Mutating a minibinder against a PqqD family protein

The target is a PqqD family protein from a Paludibacteraceae bacterium: MKIRIKSDIALSKTGFVFNPQTGESFSLNPMGSEIFCLLRDGFSTEEVVKIITDRFDVSAHSFSTDLDDFVAMLRRYELTDEA

The starting minibinder is: SEFMDLIEAVGKQGNINLMIKFAKFLKRKLEQGLIPRSDIEAANQYIEVVEAYERGEISEEEAKRRAKQAYEDYLKRVSN

Folding the sequences together gives this model.
């Protein structure tokens, strides 16, 4: 599944996100920032699971659950275009 | 700080509409007293640059250049 992140969202190197459509900011932890960048670069959720599990000692099942929660958060904060 | 880190991130996007929205965000945070004292000068400089663009006093490219300069001047102040 590919997630379309809006092209005008700002992400800082330190994980702060600004959404110009809502006028609000929030922060991501380092893992969240990596996931955000991968999704913005066009990787599918399946590809993100493989990339993260190849780089970190986490199970694909455990991380897939965390990734689903992360995507739900992106939608709640209005950071995605509807597919 | 959040505000200065976001100024850098917004500048890298190169999007004047994003800069305008972010300037409004900064103004709101200033009015609420939520911007640290060390950041206030840079925040005001950024806001003035965007408002000058909105008044037609400077071009989009000049606004981007001045906003980048305001961030760089901030970095010099906090490094001393």
């Amino acid at each position: 599944m590919k997630i379309r992140i809006k092209s005008d969202i700002a992400l800082s190197k330190t994980g702060f996100v600004f959404n110009p459509q809502t006028g609000e900011s929030f922060s991501l932890n380092p893992m969240g920032s990596e996931i955000f960048c991968l999704l913005r670069d066009g990787f599918s959720t399946e590809e993100v699971v493989k990339i993260i599990t190849d780089r970190f000692d986490v199970s694909a099942h455990s991380f897939s659950t965390d990734l689903d929660d992360f995507v739900a958060m992106l939608r709640r904060y209005e950071l995605t275009d509807e597919a | 700080s959040e505000f200065m880190d976001l100024i850098e991130a917004v500048g890298k996007q190169g999007n004047i509409n994003l800069m305008i929205k972010f300037a409004k965000f900064l103004k709101r945070k200033l009015e609420q007293g939520l911007i640290p004292r060390s950041d206030i000068e840079a925040a005001n400089q950024y806001i003035e640059v965007v408002e000058a663009y909105e008044r037609g006093e400077i071009s989009e490219e000049e606004a981007k250049r001045r906003a980048k300069q305001a961030y760089e001047d901030y970095l010099k102040r906090v490094s001393n």

Every structure and outcome here is a computed prediction, not an experimental measurement.

1. The starting minibinder is our first parent sequence. In its second helix, Leu18, Lys21 and Phe22 rest on target Phe18, the first two also on target Pro20. True or false: Leu18→Phe/Lys21→Gln/Phe22→Ser strengthens binding? False; predicted binding is far weaker, with no reliable pose. Serine may leave the target's ring uncovered, and phenylalanine may crowd position 18.

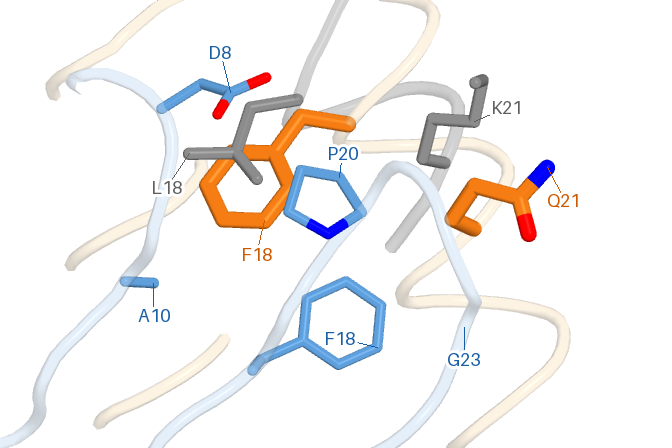
Leu18→Phe/Lys21→Gln near target Phe18 and Pro20, with old side chains gray, new ones orange and target residues blue. These views use one predicted model apiece and draw its polar contacts as dashes; the discussion ignores those that don't recur across predictions.

2. Glu8 and Val10 graze target Lys13 and Ala10 respectively, Ala9 meets target Ser12, and Lys21 meets target Phe18 and Pro20. Does Glu8→Gln/Ala9→Val/Val10→Tyr/Lys21→Phe weaken or strengthen association? It greatly weakens it in the prediction, leaving placement uncertain. Added bulk at positions 9 and 10 may hold the first helix off the target's strand.

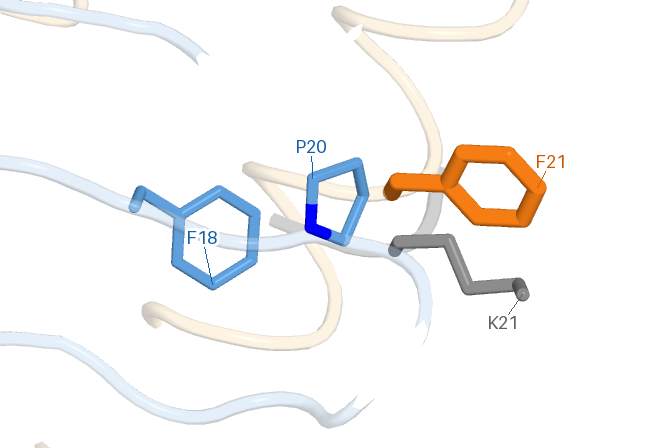
Lys21→Phe beside target Phe18 and Pro20.

3. Glu2 touches target Phe16 and hydrogen-bonds to target Ser25, while Gln13 bonds to target Ile9's backbone. Lys21 lies on target Phe18 and Pro20; Val50 makes no lasting contact. What is expected of Glu2→Pro/Gln13→Met/Lys21→Gln/Val50→Ala? Likely improved binding, making this the parent sequence. Pro2 and Gln21 retain the packing, and Met13 spreads across target Asp8, Ile9 and Ala10. That nonpolar coverage may outweigh losing both hydrogen bonds, Asp5's packing on target Thr14 and Arg28's salt bridge to target Glu24.

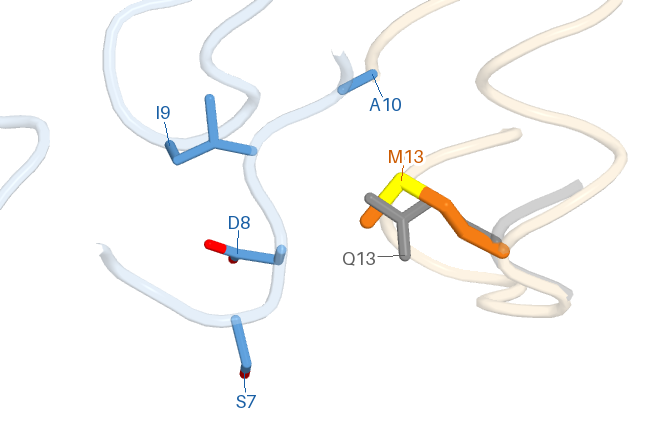
Gln13→Met beside target Asp8, Ile9 and Ala10.

4. Ala9 sits against target Ser12, Val10 skims target Ala10, and Leu18 touches target Ala10, Phe18 and Pro20. Would Ala9→Gln/Val10→Glu/Leu18→Gln bind more tightly or more loosely? Much more loosely, the model predicts, and no dependable pose emerges. Burying polar groups on a largely nonpolar patch is probably costly.

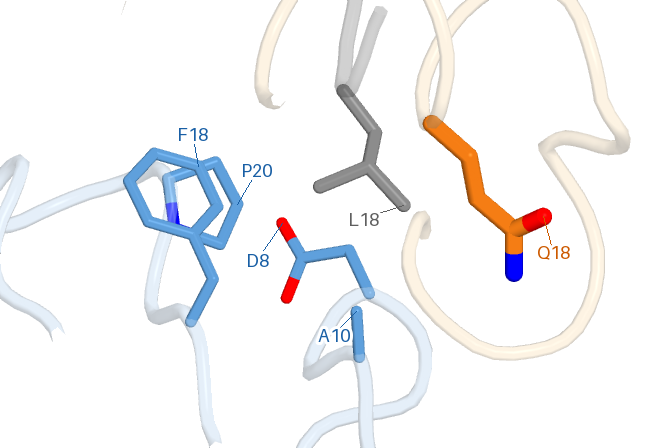
Leu18→Gln, overlaid on the parent's pose, near target Ala10, Phe18 and Pro20.

5. Lys12 lies near the like-charged target Lys13. Gln21, Phe22 and Phe25 surround target Phe18, with Gln21 also reaching target Pro20 and Phe25 target Ser25. Is Lys12→Arg/Gln21→Met/Phe22→His/Phe25→Val an improvement? No, it is a large predicted step backward, without a trustworthy pose. Arginine preserves the repulsion, while histidine and valine probably cover the target's ring less well.

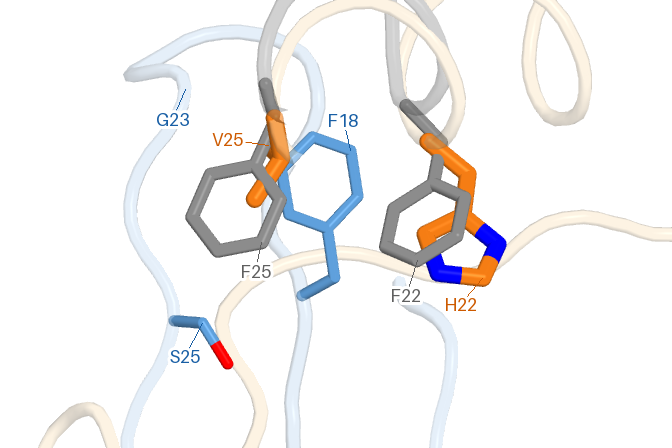
Phe22→His/Phe25→Val, overlaid on the parent's pose, near target Phe18 and Ser25.

6. Gly11 has no stable target contact, loop residue Asn15 brushes target Asp8, and Phe25 lies against target Phe18 and Ser25. Would Gly11→Leu/Asn15→Lys/Phe25→Tyr be preferred over the parent sequence? Yes, it is predicted to bind better and becomes the parent. Lys15 settles against target Asp8, a plausible charge match. Tyr25 keeps the ring's contacts and adds a hydrogen bond to target Ser25. Leu11 gains no contact but may steady the helix.

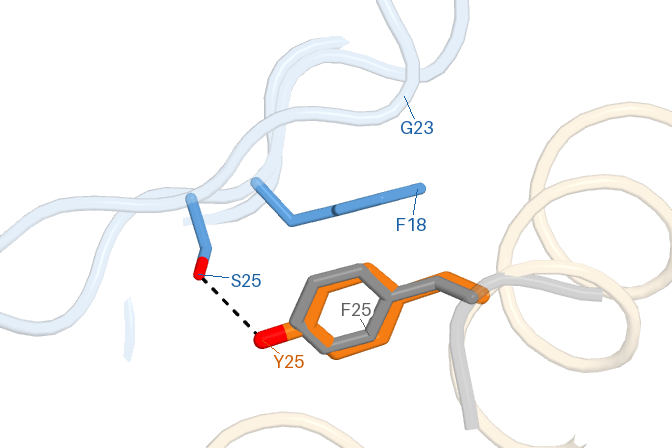
Phe25→Tyr beside target Phe18, Gly23 and Ser25.

7. Asp5 hydrogen-bonds to and lies against target Thr14, Glu8 forms a salt bridge with target Lys13, Ala9 meets target Ser12, and Arg28 bonds to target Gly23's backbone. True or false: Asp5→Glu/Glu8→Gln/Ala9→Asp/Arg28→Met strengthens binding? False; computed binding falls sharply, and the pose is unresolved. Methionine cannot supply arginine's hydrogen bond, glutamine cannot form a salt bridge, and aspartate may fit poorly in alanine's place.

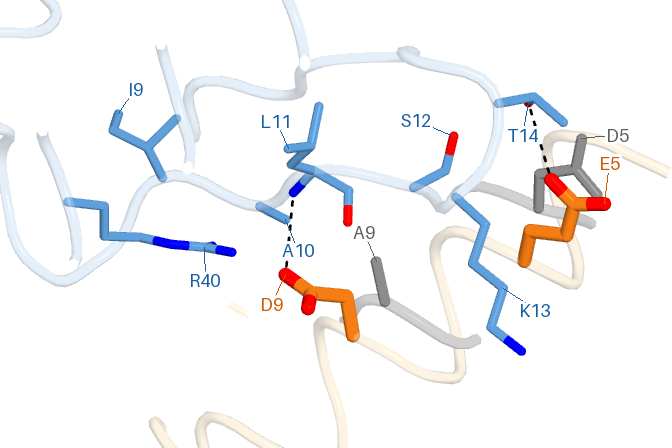
Ala9→Asp/Asp5→Glu near target Ser12, Lys13 and Thr14.

8. Pro2 touches target Phe16, Val10 grazes target Ala10, and Leu18 and Gln21 share target Phe18 and Pro20. Does Pro2→Thr/Val10→Ile/Leu18→Met/Gln21→His weaken or strengthen association? It weakens it greatly in the model. Thr2 and His21 retain their partners, and Ile10 presses on target Ala10. Met18, however, trades target Phe18 for target Asp8, suggesting that leucine's branched shape suits this spot better.

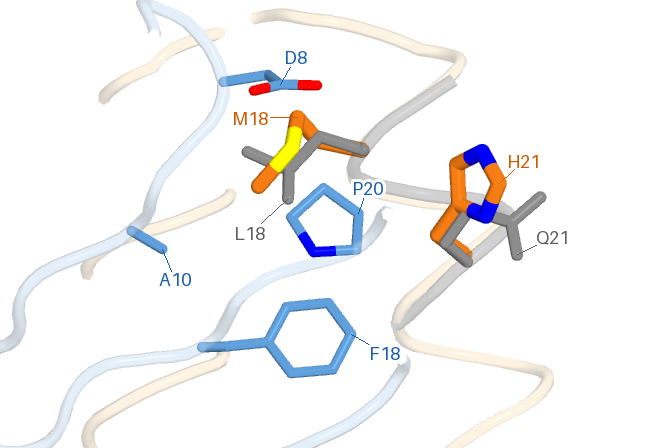
Leu18→Met/Gln21→His near target Asp8, Phe18 and Pro20.

9. Asp5 bonds to target Thr14, Leu6 covers target Phe16, Val17 and Phe18, Ala9 meets target Ser12, and Lys12 neighbours target Lys13. What is expected of Asp5→Gly/Leu6→Gln/Ala9→Val/Lys12→Phe? Likely severely impaired binding, with no convincing pose. Any relief of charge repulsion is probably outweighed by a polar residue on the hydrophobic strand, a lost hydrogen bond or crowding at position 9.

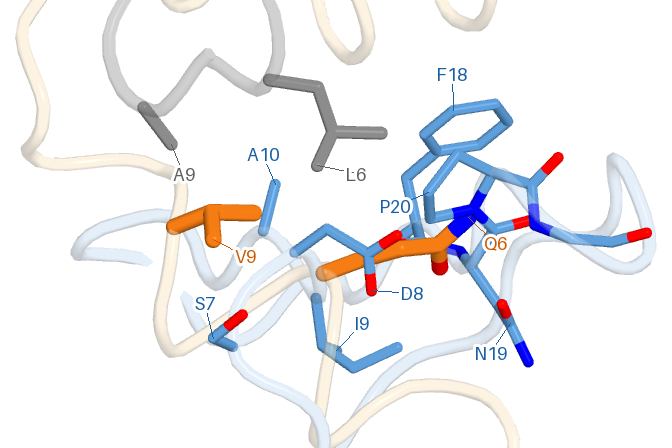
Leu6→Gln/Ala9→Val, overlaid on the parent's pose, near target Ala10 and Phe18.

10. Leu6 spans target Phe16, Val17 and Phe18, and Glu8 pairs with target Lys13. Leu18 and Phe22 touch target Phe18, with Leu18 also on target Pro20. Would Leu6→Ile/Glu8→Gln/Leu18→Ala/Phe22→Tyr bind more tightly or more loosely? Far more loosely, by prediction. Tyr22 stays on the ring, but Ile6 loses target Val17, Ala18 reaches only target Pro20, and the salt bridge disappears. Ala9 also leaves target Ser12. Thinner packing is a likely cause.

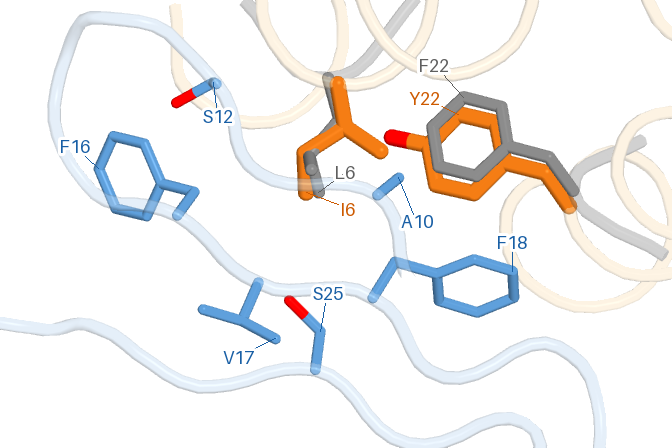
Leu6→Ile/Phe22→Tyr near target Phe16, Val17 and Phe18.

11. Asp5 and Ala9 meet target Thr14 and Ser12 respectively, while Leu18 and Phe22 flank target Phe18. Is Asp5→Pro/Ala9→Arg/Leu18→Asn/Phe22→Glu an improvement? No, predicted binding is far worse and placement unreliable. Proline may distort the first helix, arginine needs much more room than alanine, and asparagine and glutamate offer an aromatic ring little nonpolar surface.

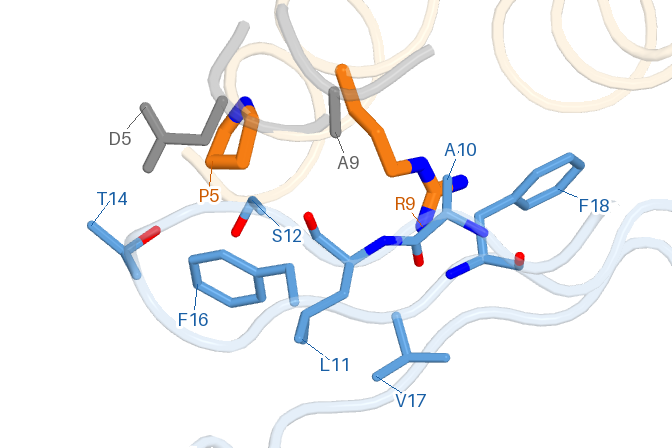
Asp5→Pro/Ala9→Arg, overlaid on the parent's pose, near target Ser12 and Thr14.

12. Pro2 touches target Phe16, and Glu8 pairs with target Lys13. Leu18 and Tyr25 rest on target Phe18, also reaching target Pro20 and Ser25 respectively. Would Pro2→Asp/Glu8→Leu/Leu18→Pro/Tyr25→Thr be preferred? No, the parent sequence is predicted to bind far better, and the variant has no clear pose. Proline may disturb the second helix, and threonine probably lacks an aromatic side chain's reach.

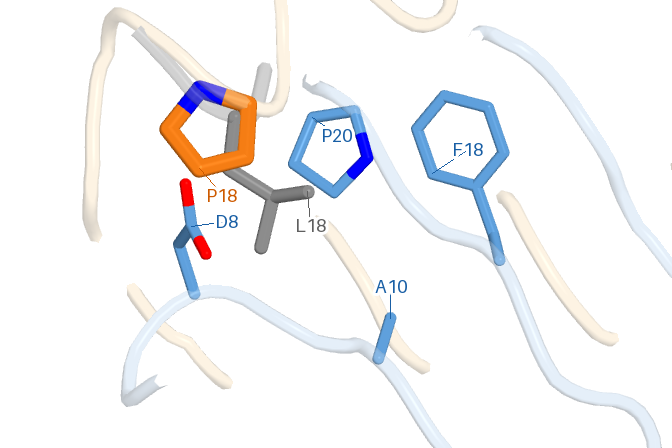
Leu18→Pro near target Ala10, Phe18 and Pro20.

13. Asp5 bonds to target Thr14, Gln21 lies on target Phe18 and Pro20, and Phe22 touches the same ring. True or false: Asp5→Gly/Gln21→Leu/Phe22→Tyr strengthens binding? False; modelled binding is much weaker. Leu21 and Tyr22 keep their partners, but Gly5 merely brushes target Ser12. Ala9 leaves that serine, Leu6 gains it and target Ala10, and Phe3 reaches target Phe16. The first helix seems to shift, perhaps because its hydrogen-bond anchor is gone.

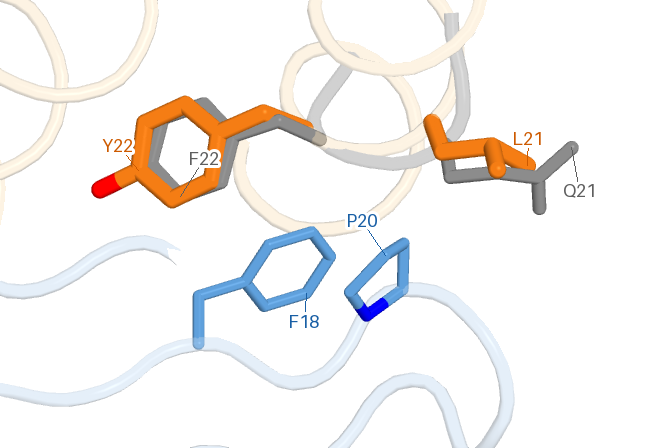
Gln21→Leu/Phe22→Tyr beside target Phe18 and Pro20.

14. Ile7 and Ile20 make no lasting target contact, Lys12 lies near target Lys13, and Tyr25 rests on target Phe18 and Ser25, hydrogen-bonding to the latter. Does Ile7→Leu/Lys12→Gly/Ile20→Val/Tyr25→Phe weaken or strengthen association? It strengthens it in the prediction and becomes the parent sequence. Leu7, Gly12 and Val20 stay clear of the target, while Phe25 keeps the packing without the hydrogen bond. The hydroxyl thus appears dispensable, and removing the lysine repulsion may explain the gain.

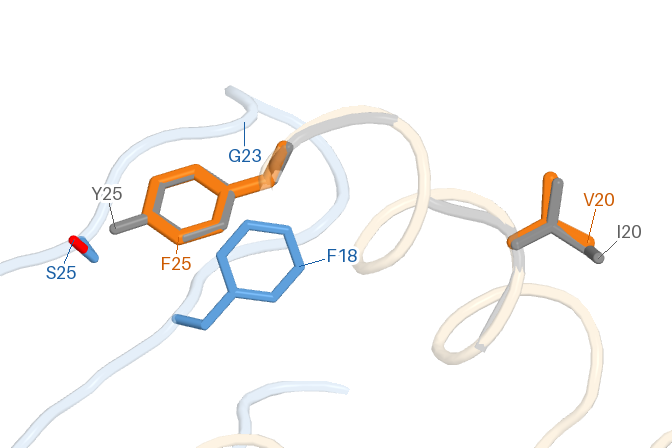
Tyr25→Phe/Ile20→Val, with target Phe18, Gly23 and Ser25.

15. Pro2, Asp5 and Ala9 contact target Phe16, Thr14 and Ser12 respectively, and Phe25 covers target Phe18 and Ser25. What is expected of Pro2→Gln/Asp5→Thr/Ala9→Ser/Phe25→Ile? Likely much impaired binding, with no credible pose. Isoleucine is hydrophobic but lacks a flat ring, and even serine may be too large or polar at position 9.

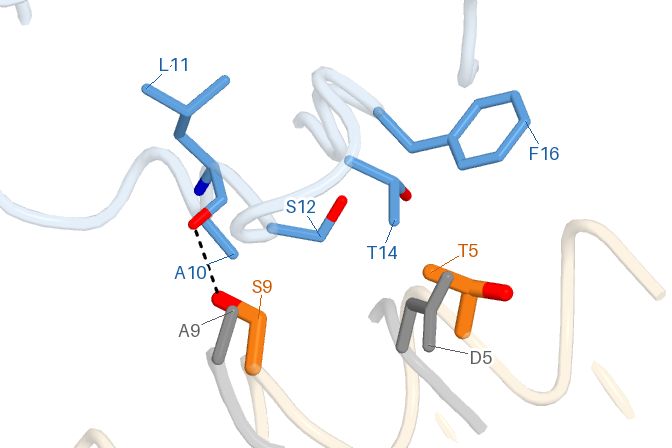
Asp5→Thr/Ala9→Ser near target Ser12 and Thr14.

16. Met13 covers target Asp8, Ile9 and Ala10, and Gln21 touches target Phe18 and Pro20. Ile35 and Ala50 lack steady target contacts. Would Met13→Pro/Gln21→Ala/Ile35→Leu/Ala50→Val bind more tightly or more loosely? Far more loosely, the model says. Ala21 keeps its partners and Leu35 and Val50 gain none, but Pro13 loses methionine's contacts. Lys15 swaps target Asp8 for a hydrogen bond to target Ser7's backbone. Uncovering this target loop probably contributes.

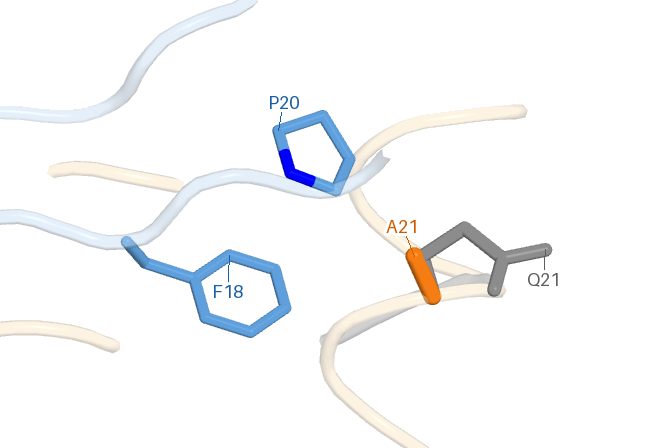
Gln21→Ala beside target Phe18 and Pro20.

17. Pro2 touches target Phe16, Leu7 has no stable contact, Met13 covers target Asp8, Ile9 and Ala10, and Lys15 meets target Asp8. Is Pro2→Glu/Leu7→Met/Met13→Gln/Lys15→Asp an improvement? No, it is a predicted step backward. Glu2 and Gln13 regain their original hydrogen bonds, but Asp15 hardly reaches target Asp8, and Leu18 loses target Ala10. The restored bonds apparently cannot offset reduced packing and two neighbouring negative charges.

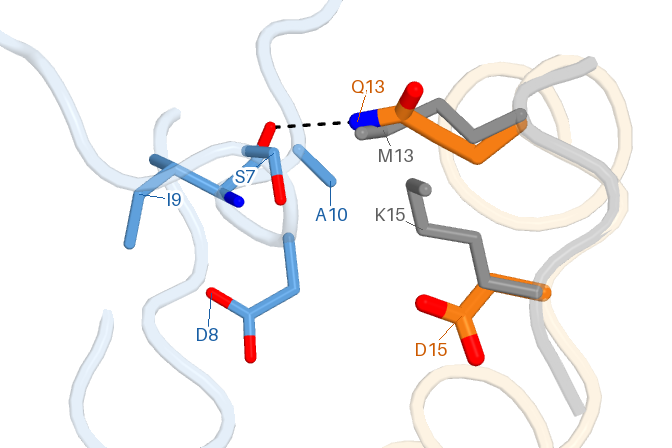
Met13→Gln/Lys15→Asp near target Asp8, Ile9 and Ala10.

The best design is variant 14, which accumulates the mutations of variants 3, 6 and 14. It is predicted to bind far better than the start, with a confidently modelled interface: SPFMDLLEAVLGMGKINLMVQFAKFLKRKLEQGLIPRSDIEAANQYIEVAEAYERGEISEEEAKRRAKQAYEDYLKRVSN

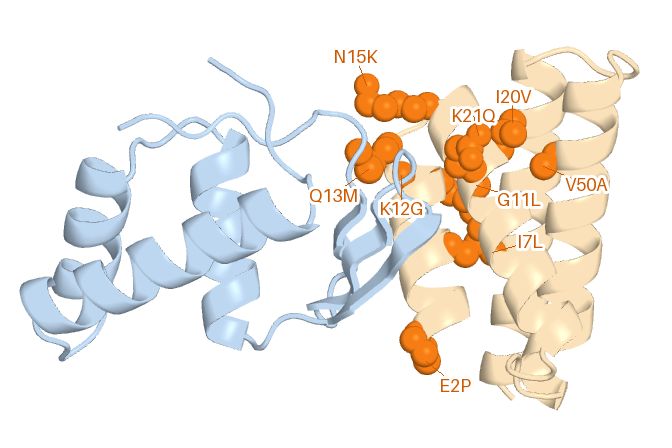
The final complex, with the target pale blue, the binder pale orange and side chains differing from the start as orange spheres.

The predictions favor nonpolar coverage of the target's Phe16–Phe18 strand and nearby Pro20. Binder Leu6, Leu18 and Phe22 supply it, with phenylalanine or tyrosine at position 25, Pro2 against target Phe16 and Gln21 alongside. They also favor a small Ala9 against target Ser12, Met13 and Lys15 over the target's Asp8 loop, and hydrogen bonds from Asp5 to target Thr14 and from Arg28 to target Gly23's backbone.

They disfavor anything larger at binder position 9, polar replacements at 6, 18 or 22, and nonaromatic residues at 25. Like charges facing target Lys13 or Asp8 also look best avoided. Because mutations always came in groups, each single-position preference remains an inference.